Biochemist: The target is epoxyqueuosine reductase QueH: MKRILLNVCCAPDATHSINVLHENGFYIVTFFYNPNIHPQEEYEARFNDMIKLAKKMQIENIADIPYDIEEWKKRCDLWAKEKEGGKRCIECFKLRLEKSAQKAKELGIDTFATTLTISPHKNADLINKLGKEIAETYGIKYYESNFKKKDGFKKSIELSKKYNLYRQNYCGCIYSKKNVL

The starting binder is this minibinder: QLYMTAIEVRSKKGKIYYFVFERREDESGNVTYKYTVFDDDGPKSFAKRSDAVAHLLRVLAAD

A model of the two together, with the target as the first chain:
Amino acid sequence: MKRILLNVCCAPDATHSINVLHENGFYIVTFFYNPNIHPQEEYEARFNDMIKLAKKMQIENIADIPYDIEEWKKRCDLWAKEKEGGKRCIECFKLRLEKSAQKAKELGIDTFATTLTISPHKNADLINKLGKEIAETYGIKYYESNFKKKDGFKKSIELSKKYNLYRQNYCGCIYSKKNVL
Amino acid sequence: QLYMTAIEVRSKKGKIYYFVFERREDESGNVTYKYTVFDDDGPKSFAKRSDAVAHLLRVLAAD
């Protein structure tokens, strides 16, 4: 059985992605690394929901990197004023994909993927291009997929209800939160 | 400051459970801990590591 490391941003987006990868014959190891999430309460909610999902689906999940927003700020704060999807988000994607490739290599897993492509608000082609470039740097493979195809977002909503998961209303970073007073 | 990690624990039958460790430090330097076991009934949290471990061992034994 071929192993794959799946970078996961949140439990709802992970559900459909796990099912797709399982149907393609992979043994999935999920990796929760999301230094972008703020405030700490939102990080807790997403962390705990991913553990709940992993328990319910009986999947291996790795969440061994402590929450450290300062590492994220070093990459992303220069671009604080960028619109969503601009340079800030690109640097955020790079950081998370780089850590995912590093983790896969540490575990002897030769292939990684990401749930970042399931969001209708994210550029899947750009994310896949970054993933391929990072995989080349680390000497491993990137599984190129657009999980939002075949109604992936709708399926993630259905599975979220099935597993009673928290559905977030923003990407998690402080600069994308709306209606802050 | 929040430190939060998860450890996968498997029963003899290979069933997966999770043990989540949390450490919080507030601006005054006060540190609190929280330990959560994710079993079939969902998360159950404890202030003491020994209580969480005891619960996990009971869950593993009952599996």
């Amino acid at each position: 059985m071929k192993r794959i490391l799946l970078n996961v941003c949140c439990a709802p987006d992970a559900t459909h992605s796990i099912n797709v990868l399982h149907e393609n014959g992979f043994y999935i190891v999920t990796f929760f690394y999301n230094p972008n999430i703020h405030p700490q309460e939102e990080y807790e909610a997403r962390f705990n929901d991913m553990i709940k999902l992993a328990k319910k689906m009986q999947i291996e999940n790795i969440a061994d990197i402590p929450y450290d927003i300062e590492e994220w700020k070093k990459r992303c704060d220069l671009w604080a004023k960028e619109k969503e999807g601009g340079k800030r988000c690109i640097e955020c994607f790079k950081l998370r994909l780089e850590k995912s490739a590093q983790k896969a290599k540490e575990l002897g897993i030769d292939t990684f993927a990401t749930t970042l492509t399931i969001s209708p608000h994210k550029n899947a082609d750009l994310i896949n291009k970054l993933g391929k470039e990072i995989a080349e740097t680390y000497g491993i493979k990137y599984y190129e997929s657009n999980f939002k195809k075949k109604d992936g977002f709708k399926k993630s909503i259905e599975l979220s209800k099935k597993y009673n998961l928290y559905r977030q209303n923003y990407c998690g970073c402080i600069y994308s939160k709306k209606n802050v007073l | 400051q929040l430190y939060m990690t998860a450890i996968e624990v498997r029963s003899k039958k290979g069933k997966i459970y999770y043990f989540v460790f949390e450490r919080r430090e507030d601006e005054s330097g006060n540190v609190t801990y929280k330990y959560t076991v994710f079993d079939d009934d969902g998360p159950k949290s404890f202030a003491k590591r020994s209580d969480a471990v005891a619960h996990l061992l009971r869950v593993l034994a009952a599996d």

Structural biologist: However plausible they sound, all the structures and binding effects here are computed, not measured.

Biochemist: Binder Gly14, in the second strand, grazes target Gln58. Which direction does predicted binding move with Gly14 to Ser?

Structural biologist: Upward, so this variant becomes the parent. Ser14 has no steady target contact, though elsewhere binder Lys34 gains a salt bridge with target Glu44. The benefit may be indirect, perhaps because serine makes the strand less flexible than glycine does.

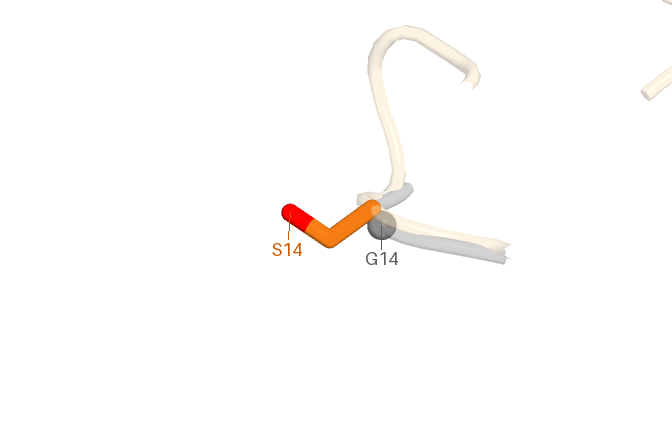
Gly14 to Ser, with no target residue close enough to draw; close-ups show old side chains gray, new ones orange and target residues blue. The close-ups each come from a single predicted structure, whose polar contacts are dashed; the text follows the consensus of the predictions, so the two can differ.

Biochemist: Tyr3, in the binder's first strand, rests against target Pro66. Is Tyr3 to Ile predicted to be favourable or unfavourable?

Structural biologist: Unfavourable, and the parent stays. Ile3 still touches that proline, but a flat aromatic face may fit its ring better than a branched side chain can.

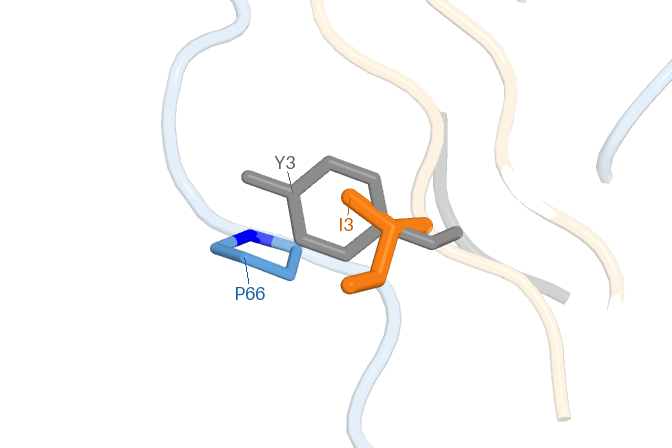
Tyr3 to Ile beside target Pro66.

Biochemist: Binder Arg10, further along that strand, only brushes target Tyr27 and Glu60. Tag Arg10 to Lys: better, worse or tie?

Structural biologist: Worse in the prediction, so arginine stays. Lysine keeps the charge and the same faint contacts, which leaves the drop unexplained.

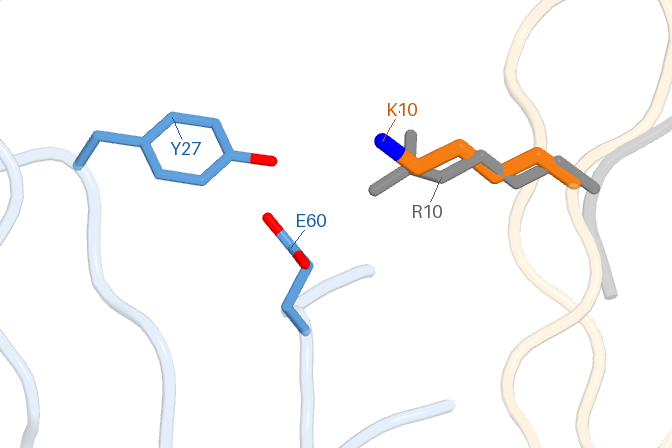
Arg10 to Lys near target Tyr27 and Glu60.

Biochemist: In the first strand, Leu2 lies against target Gln40, Tyr43 and Tyr67, and Met4 against target Tyr43, Glu44 and Phe47. Where does modelled binding go with Leu2 to Trp plus Met4 to Val?

Structural biologist: Steeply downward, so both are dropped. Trp2 adds target Glu44 to its neighbours, while Val4 reaches only Phe47. Binder Arg10 gains a salt bridge with target Glu60, but Lys34 loses its own, and binder Ala6 leaves target Phe47. Pairing a bulkier residue with a shorter one may unseat the strand.

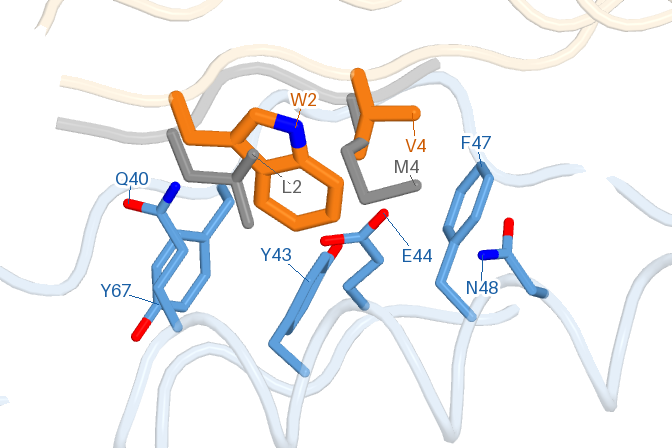
Leu2 to Trp and Met4 to Val among target Gln40, Tyr43, Glu44, Phe47 and Tyr67.

Biochemist: Take Gln1 to Asn, Ile16 to Leu, Lys34 to Asn and Phe38 to Lys. Gln1 skims target Gln40, and Ile16 contacts target Gln58 and Ile59. In the third strand, Lys34 pairs with target Glu44, and Phe38 covers target Asn48, Ile51, Lys52 and Lys55. Favourable or unfavourable?

Structural biologist: Strongly unfavourable by prediction, with no reliable placement of the binder. The parent stands. Replacing an aromatic ring with a positive charge beside the target's lysines could be costly, though the other substitutions may share the blame.

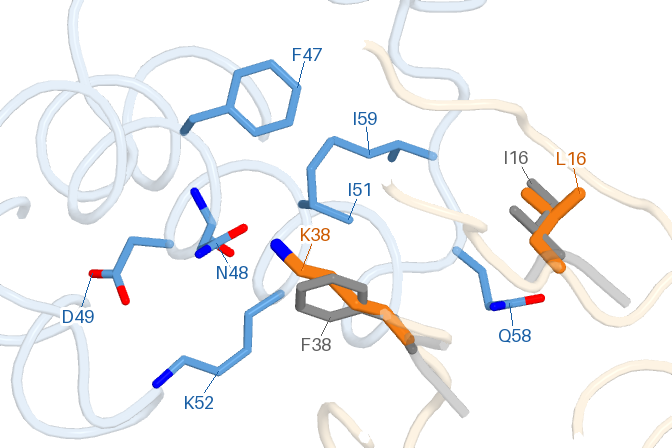
Phe38 to Lys and Ile16 to Leu, laid onto the parent's pose, near target Ile51, Lys52, Gln58 and Ile59.

Biochemist: First-strand Glu8 sits near the like charge of target Glu60, and binder Asp39, in a loop, grazes target Lys55. Is Glu8 to Leu with Asp39 to Glu better, worse or tied?

Structural biologist: Predicted better, and both carry forward. Leu8 nestles against target Glu60, which now forms a salt bridge with binder Arg10. Glu39 still only grazes the lysine. Relief of charge repulsion is the likely reason, although the substitutions aren't separated.

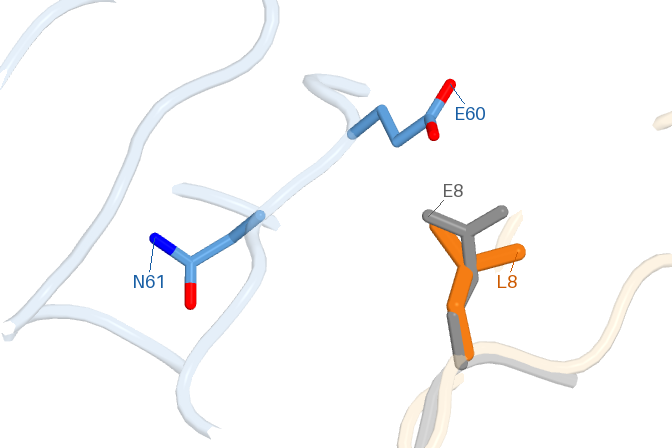
Glu8 to Leu beside target Glu60 and Asn61.

Biochemist: Which way does computed binding move with Met4 to Tyr, Ile16 to Tyr, Tyr17 to Asp and Glu39 to Trp? Met4 lies on the target helix around Phe47, Ile16 hydrogen-bonds through backbone to target Gln58, Tyr17 leans on target Lys55, and Glu39 brushes that lysine.

Structural biologist: Far downward, and none is kept. No dependable bound arrangement emerges. The new aromatic rings may crowd the interface, but I can't single out a cause.

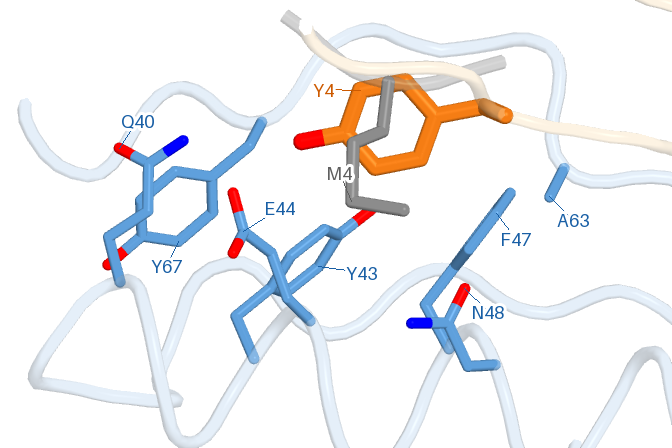
Met4 to Tyr amid target Tyr43, Glu44, Phe47 and Tyr67.

Biochemist: Met4 touches target Tyr43, Glu44 and Phe47, and Phe38 touches target Asn48, Ile51 and Lys52. Is Met4 to Val with Phe38 to Tyr favourable or unfavourable?

Structural biologist: Neither; it looks neutral in the prediction, so the parent remains. Val4 keeps target Tyr43 and Phe47, while Tyr38 trades target Asn48 for Lys55. Enough hydrophobic contact apparently survives. With valine tolerated here, Trp2 looks more suspect in the earlier pair.

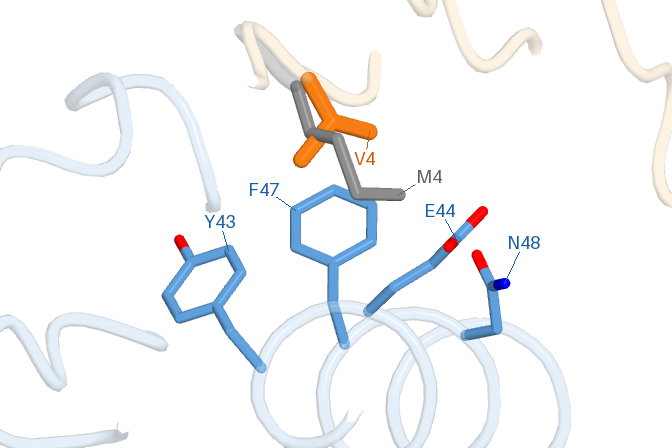
Met4 to Val beside target Tyr43, Glu44 and Phe47.

Biochemist: From the same Met4 contacts, and with Glu39 at the fringe of target Lys55, how would you tag Met4 to Leu plus Glu39 to Val?

Structural biologist: Much worse, as modelled, so neither stays. Leu4 holds target Tyr43 and Phe47, as valine does, and Val39 remains marginal. Binder Leu2 picks up target Tyr43, but binder Thr5 loses target Asp64, and Ala6 loses target Phe47 and Ile51. Leucine's shape may displace the strand, or losing the loop's negative charge may matter.

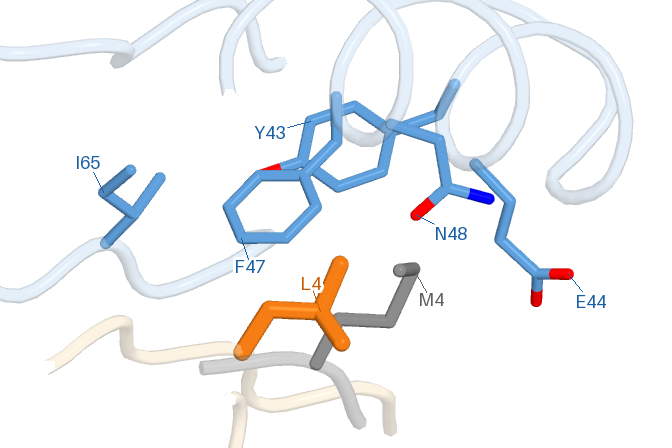
Met4 to Leu near target Tyr43, Glu44 and Phe47.

Biochemist: Consider Thr5 to Val, Ile7 to Ala, Glu22 to Ala and Ala61 to Arg. Thr5 touches target Asp64, and second-strand Glu22 sits near target Glu44. Ile7 and the binder's helical Ala61 have no steady target contact. Which direction is predicted?

Structural biologist: Upward, and all four enter the parent. Val5 touches target Pro66 as well as Asp64, while the others make no lasting target contact. Removing the repulsion from target Glu44 could help, but no substitution is isolated.

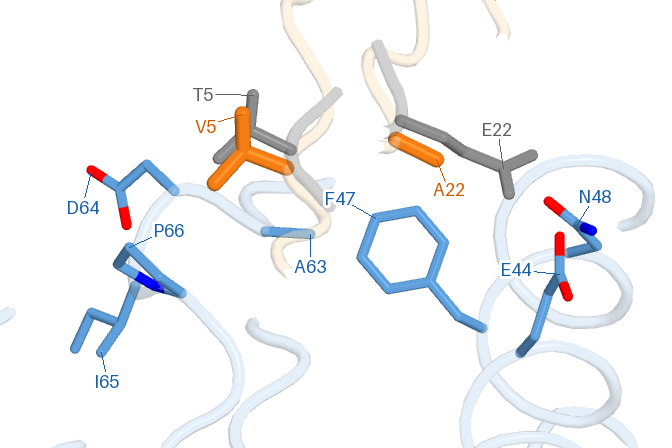
Thr5 to Val and Glu22 to Ala, with target Glu44, Asp64 and Pro66.

Biochemist: Is Met4 to Trp, Val5 to Ile, Tyr17 to Gln and Phe38 to Met favourable or unfavourable? In order, the old residues contact the target around Phe47, at Asp64 and Pro66, at Lys55, and around Ile51.

Structural biologist: Very unfavourable in the model, which finds no convincing pose, so the parent holds. Tryptophan may be too large for position 4, and losing the rings at 17 and 38 could add to the cost.

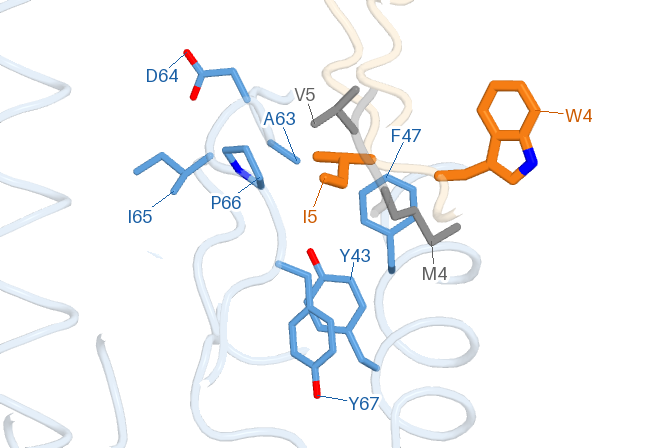
Met4 to Trp and Val5 to Ile near target Tyr43, Phe47, Asp64 and Pro66.

Biochemist: Val5 sits against target Asp64 and Pro66. Is Val5 to Ile alone better, worse or tied?

Structural biologist: A predicted tie, so valine stays. Isoleucine keeps the same partners and the branching that suits a strand. It is therefore unlikely to explain the previous variant by itself.

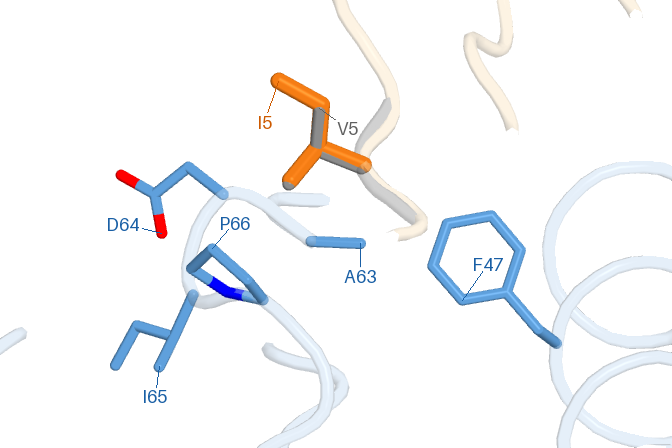
Val5 to Ile beside target Asp64 and Pro66.

Biochemist: Second-strand Val20 contacts target Phe47 and Ile51, and Phe38 covers target Asn48, Ile51 and Lys52. Where does predicted binding move with Val20 to His and Phe38 to Leu?

Structural biologist: Downward, leaving the parent in place. His20 loses target Ile51, while Leu38 keeps it but exchanges target Asn48 and Lys52 for Lys55. A more polar residue and a smaller one probably cover this hydrophobic patch less well.

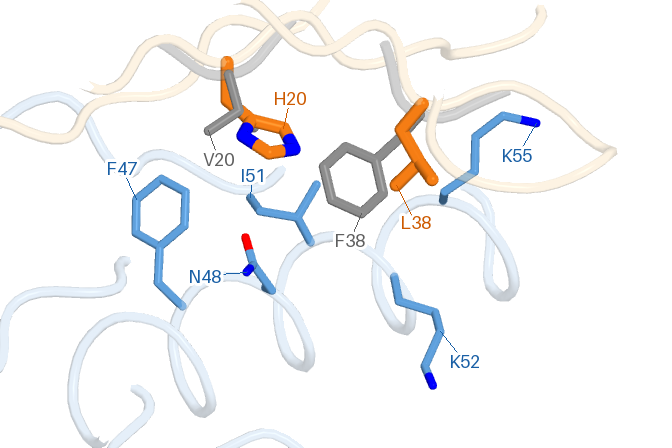
Val20 to His and Phe38 to Leu around target Phe47, Ile51, Lys52 and Lys55.

Biochemist: With Val5 still against target Asp64 and Pro66, is reverting Val5 to Thr favourable or unfavourable?

Structural biologist: Neither; it is computed as about neutral, and valine remains. Thr5 only skims target Phe47 and Ala63, and binder Ala6 loses its backbone hydrogen bond with target Ala63. The contacts don't explain the tie, but it suggests that the earlier gain owes more to valine's companion substitutions.

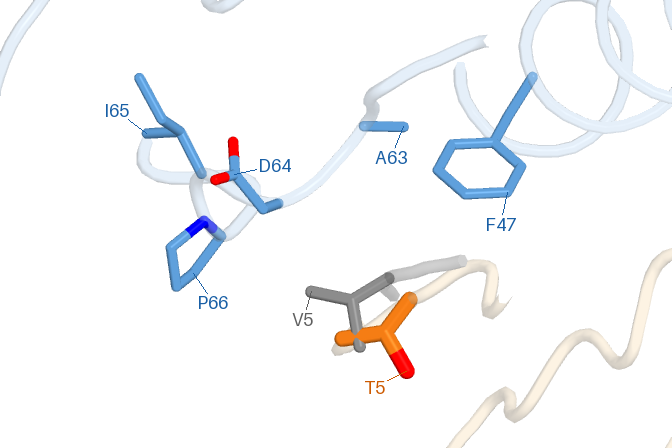
Val5 to Thr near target Phe47, Ala63, Asp64 and Pro66.

Biochemist: Leu8 rests on target Glu60, and second-strand Lys15 lies near the like charge of target Lys55. What tag does Leu8 to Tyr with Lys15 to Tyr get?

Structural biologist: Worse, by a large predicted margin, so both are discarded. Tyr8 still touches target Glu60, and Tyr15 has no steady partner. Despite the lost repulsion, something costs more, perhaps bulk at position 8, though the contacts don't reveal it.

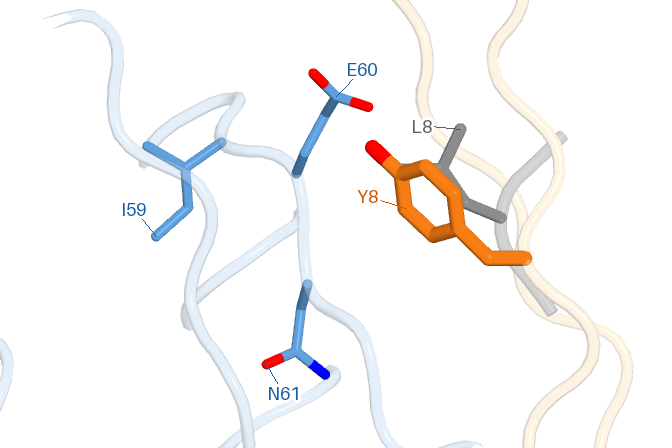
Leu8 to Tyr beside target Ile59, Glu60 and Asn61.

Biochemist: Leu2 fits against target Gln40, Tyr43 and Tyr67, with a backbone hydrogen bond to that glutamine. Which way does modelled binding go with Leu2 to Gly?

Structural biologist: Sharply downward, with no trustworthy pose, so leucine stays. This lone substitution removes a hydrophobic side chain and loosens the backbone, suggesting that Leu2 anchors this end of the strand.

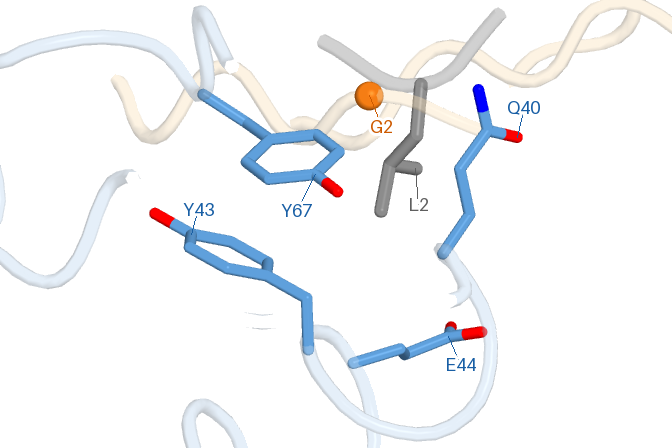
Leu2 to Gly, laid onto the parent's pose, near target Gln40, Tyr43 and Tyr67.

Biochemist: Take Leu8 to Ala, Ile16 to Arg, Tyr17 to Phe and Tyr18 to Phe. Leu8 touches target Glu60, Ile16 target Gln58 and Ile59, and Tyr17 target Lys55. Tyr18 lies against target Ile51, Ala54, Lys55 and Asn61, hydrogen-bonding to the target backbone at Ile59 and Asn61. Favourable or unfavourable?

Structural biologist: Heavily unfavourable in the prediction, and the parent is unchanged. The binder can't be placed with confidence. Phe18 lacks the hydroxyl for those hydrogen bonds, a plausible cause that can't be disentangled from the rest.

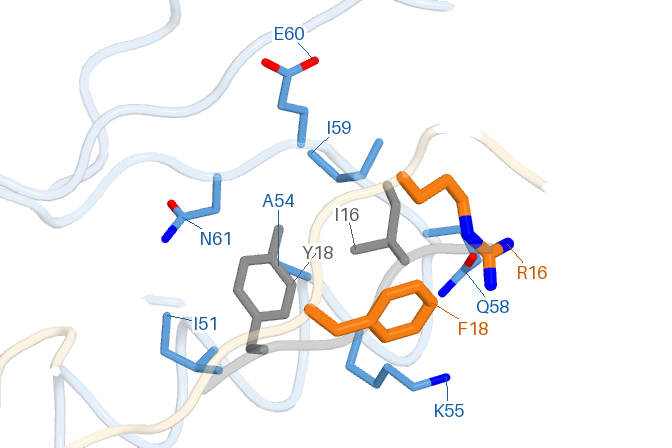
Tyr18 to Phe and Ile16 to Arg, laid onto the parent's pose, with target Ile51, Lys55, Gln58, Ile59 and Asn61.

Biochemist: Tag Val5 to Trp, Arg10 to Lys, Lys34 to Phe and Glu39 to Tyr. Val5 touches target Asp64 and Pro66, and Arg10 bonds with target Tyr27 and Glu60. Lys34 and Glu39 graze target Glu44 and Lys55, respectively.

Structural biologist: Predicted worse, so none is adopted. Trp5 loses target Pro66, and Lys10 keeps the salt bridge but loses the hydrogen bond to target Tyr27. Phe34 has no steady partner, and Tyr39 stays peripheral. New contacts from binder Leu2 and Arg24 to target Glu44, and Ile16 to target Glu60, evidently don't compensate. Lys10 may contribute, since it also fares worse alone.

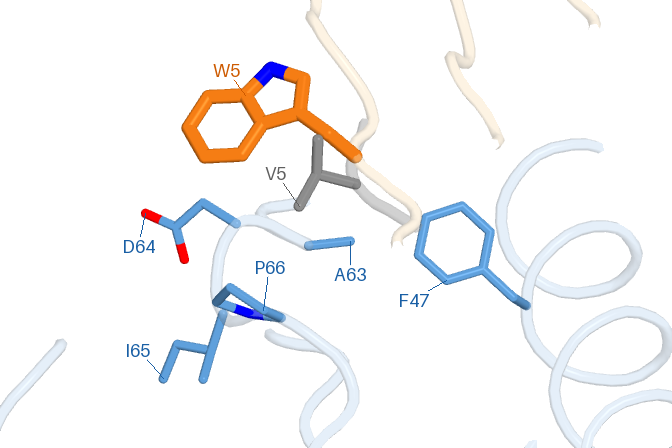
Val5 to Trp near target Phe47, Asp64 and Pro66.

Biochemist: Which design is best overall?

Structural biologist: The parent carrying Thr5 to Val, Ile7 to Ala, Glu8 to Leu, Gly14 to Ser, Glu22 to Ala, Asp39 to Glu and Ala61 to Arg. It has a confidently modelled interface and far better predicted binding than the start.

Its sequence is: QLYMVAALVRSKKSKIYYFVFARREDESGNVTYKYTVFEDDGPKSFAKRSDAVAHLLRVLRAD

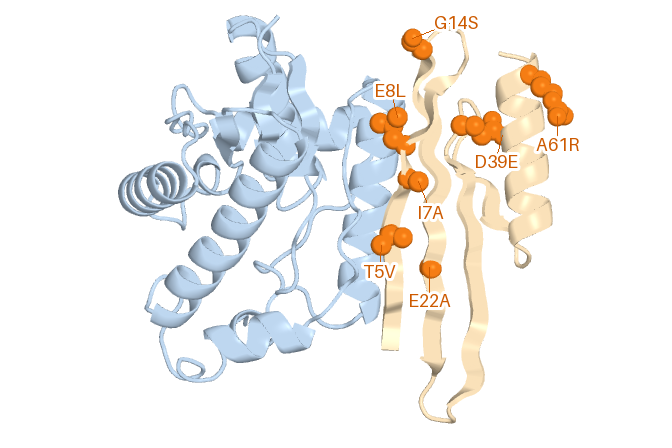
The final complex, target pale blue and binder pale orange, with side chains that differ from the start as orange spheres.

Biochemist: What does this target want from a binder?

Structural biologist: The predictions favor strands laid across the target helix bearing Tyr43, Phe47 and Ile51 and the loop that follows. Single substitutions support leucine at binder position 2, tyrosine at 3, arginine at 10 and serine at 14. Position 5 accepts valine, isoleucine or threonine.

Grouped substitutions give less certain support for moderately sized hydrophobic residues at 4 and 20, an aromatic ring at 38, and Ile16, Tyr17 and Tyr18 along the second strand. In the modelled complex, binder Ala6 pairs its backbone with target Ala63, while binder Arg10, Arg24 and Asp40 form salt bridges with target Glu60, Glu44 and Lys55, respectively.

The predictions also favor keeping acidic residues away from positions 8 and 22, which neighbour target glutamates. Avoid stripping the side chain from position 2, and be wary of large rings at 2, 4 and 8, which appear only in variants predicted to bind much more weakly.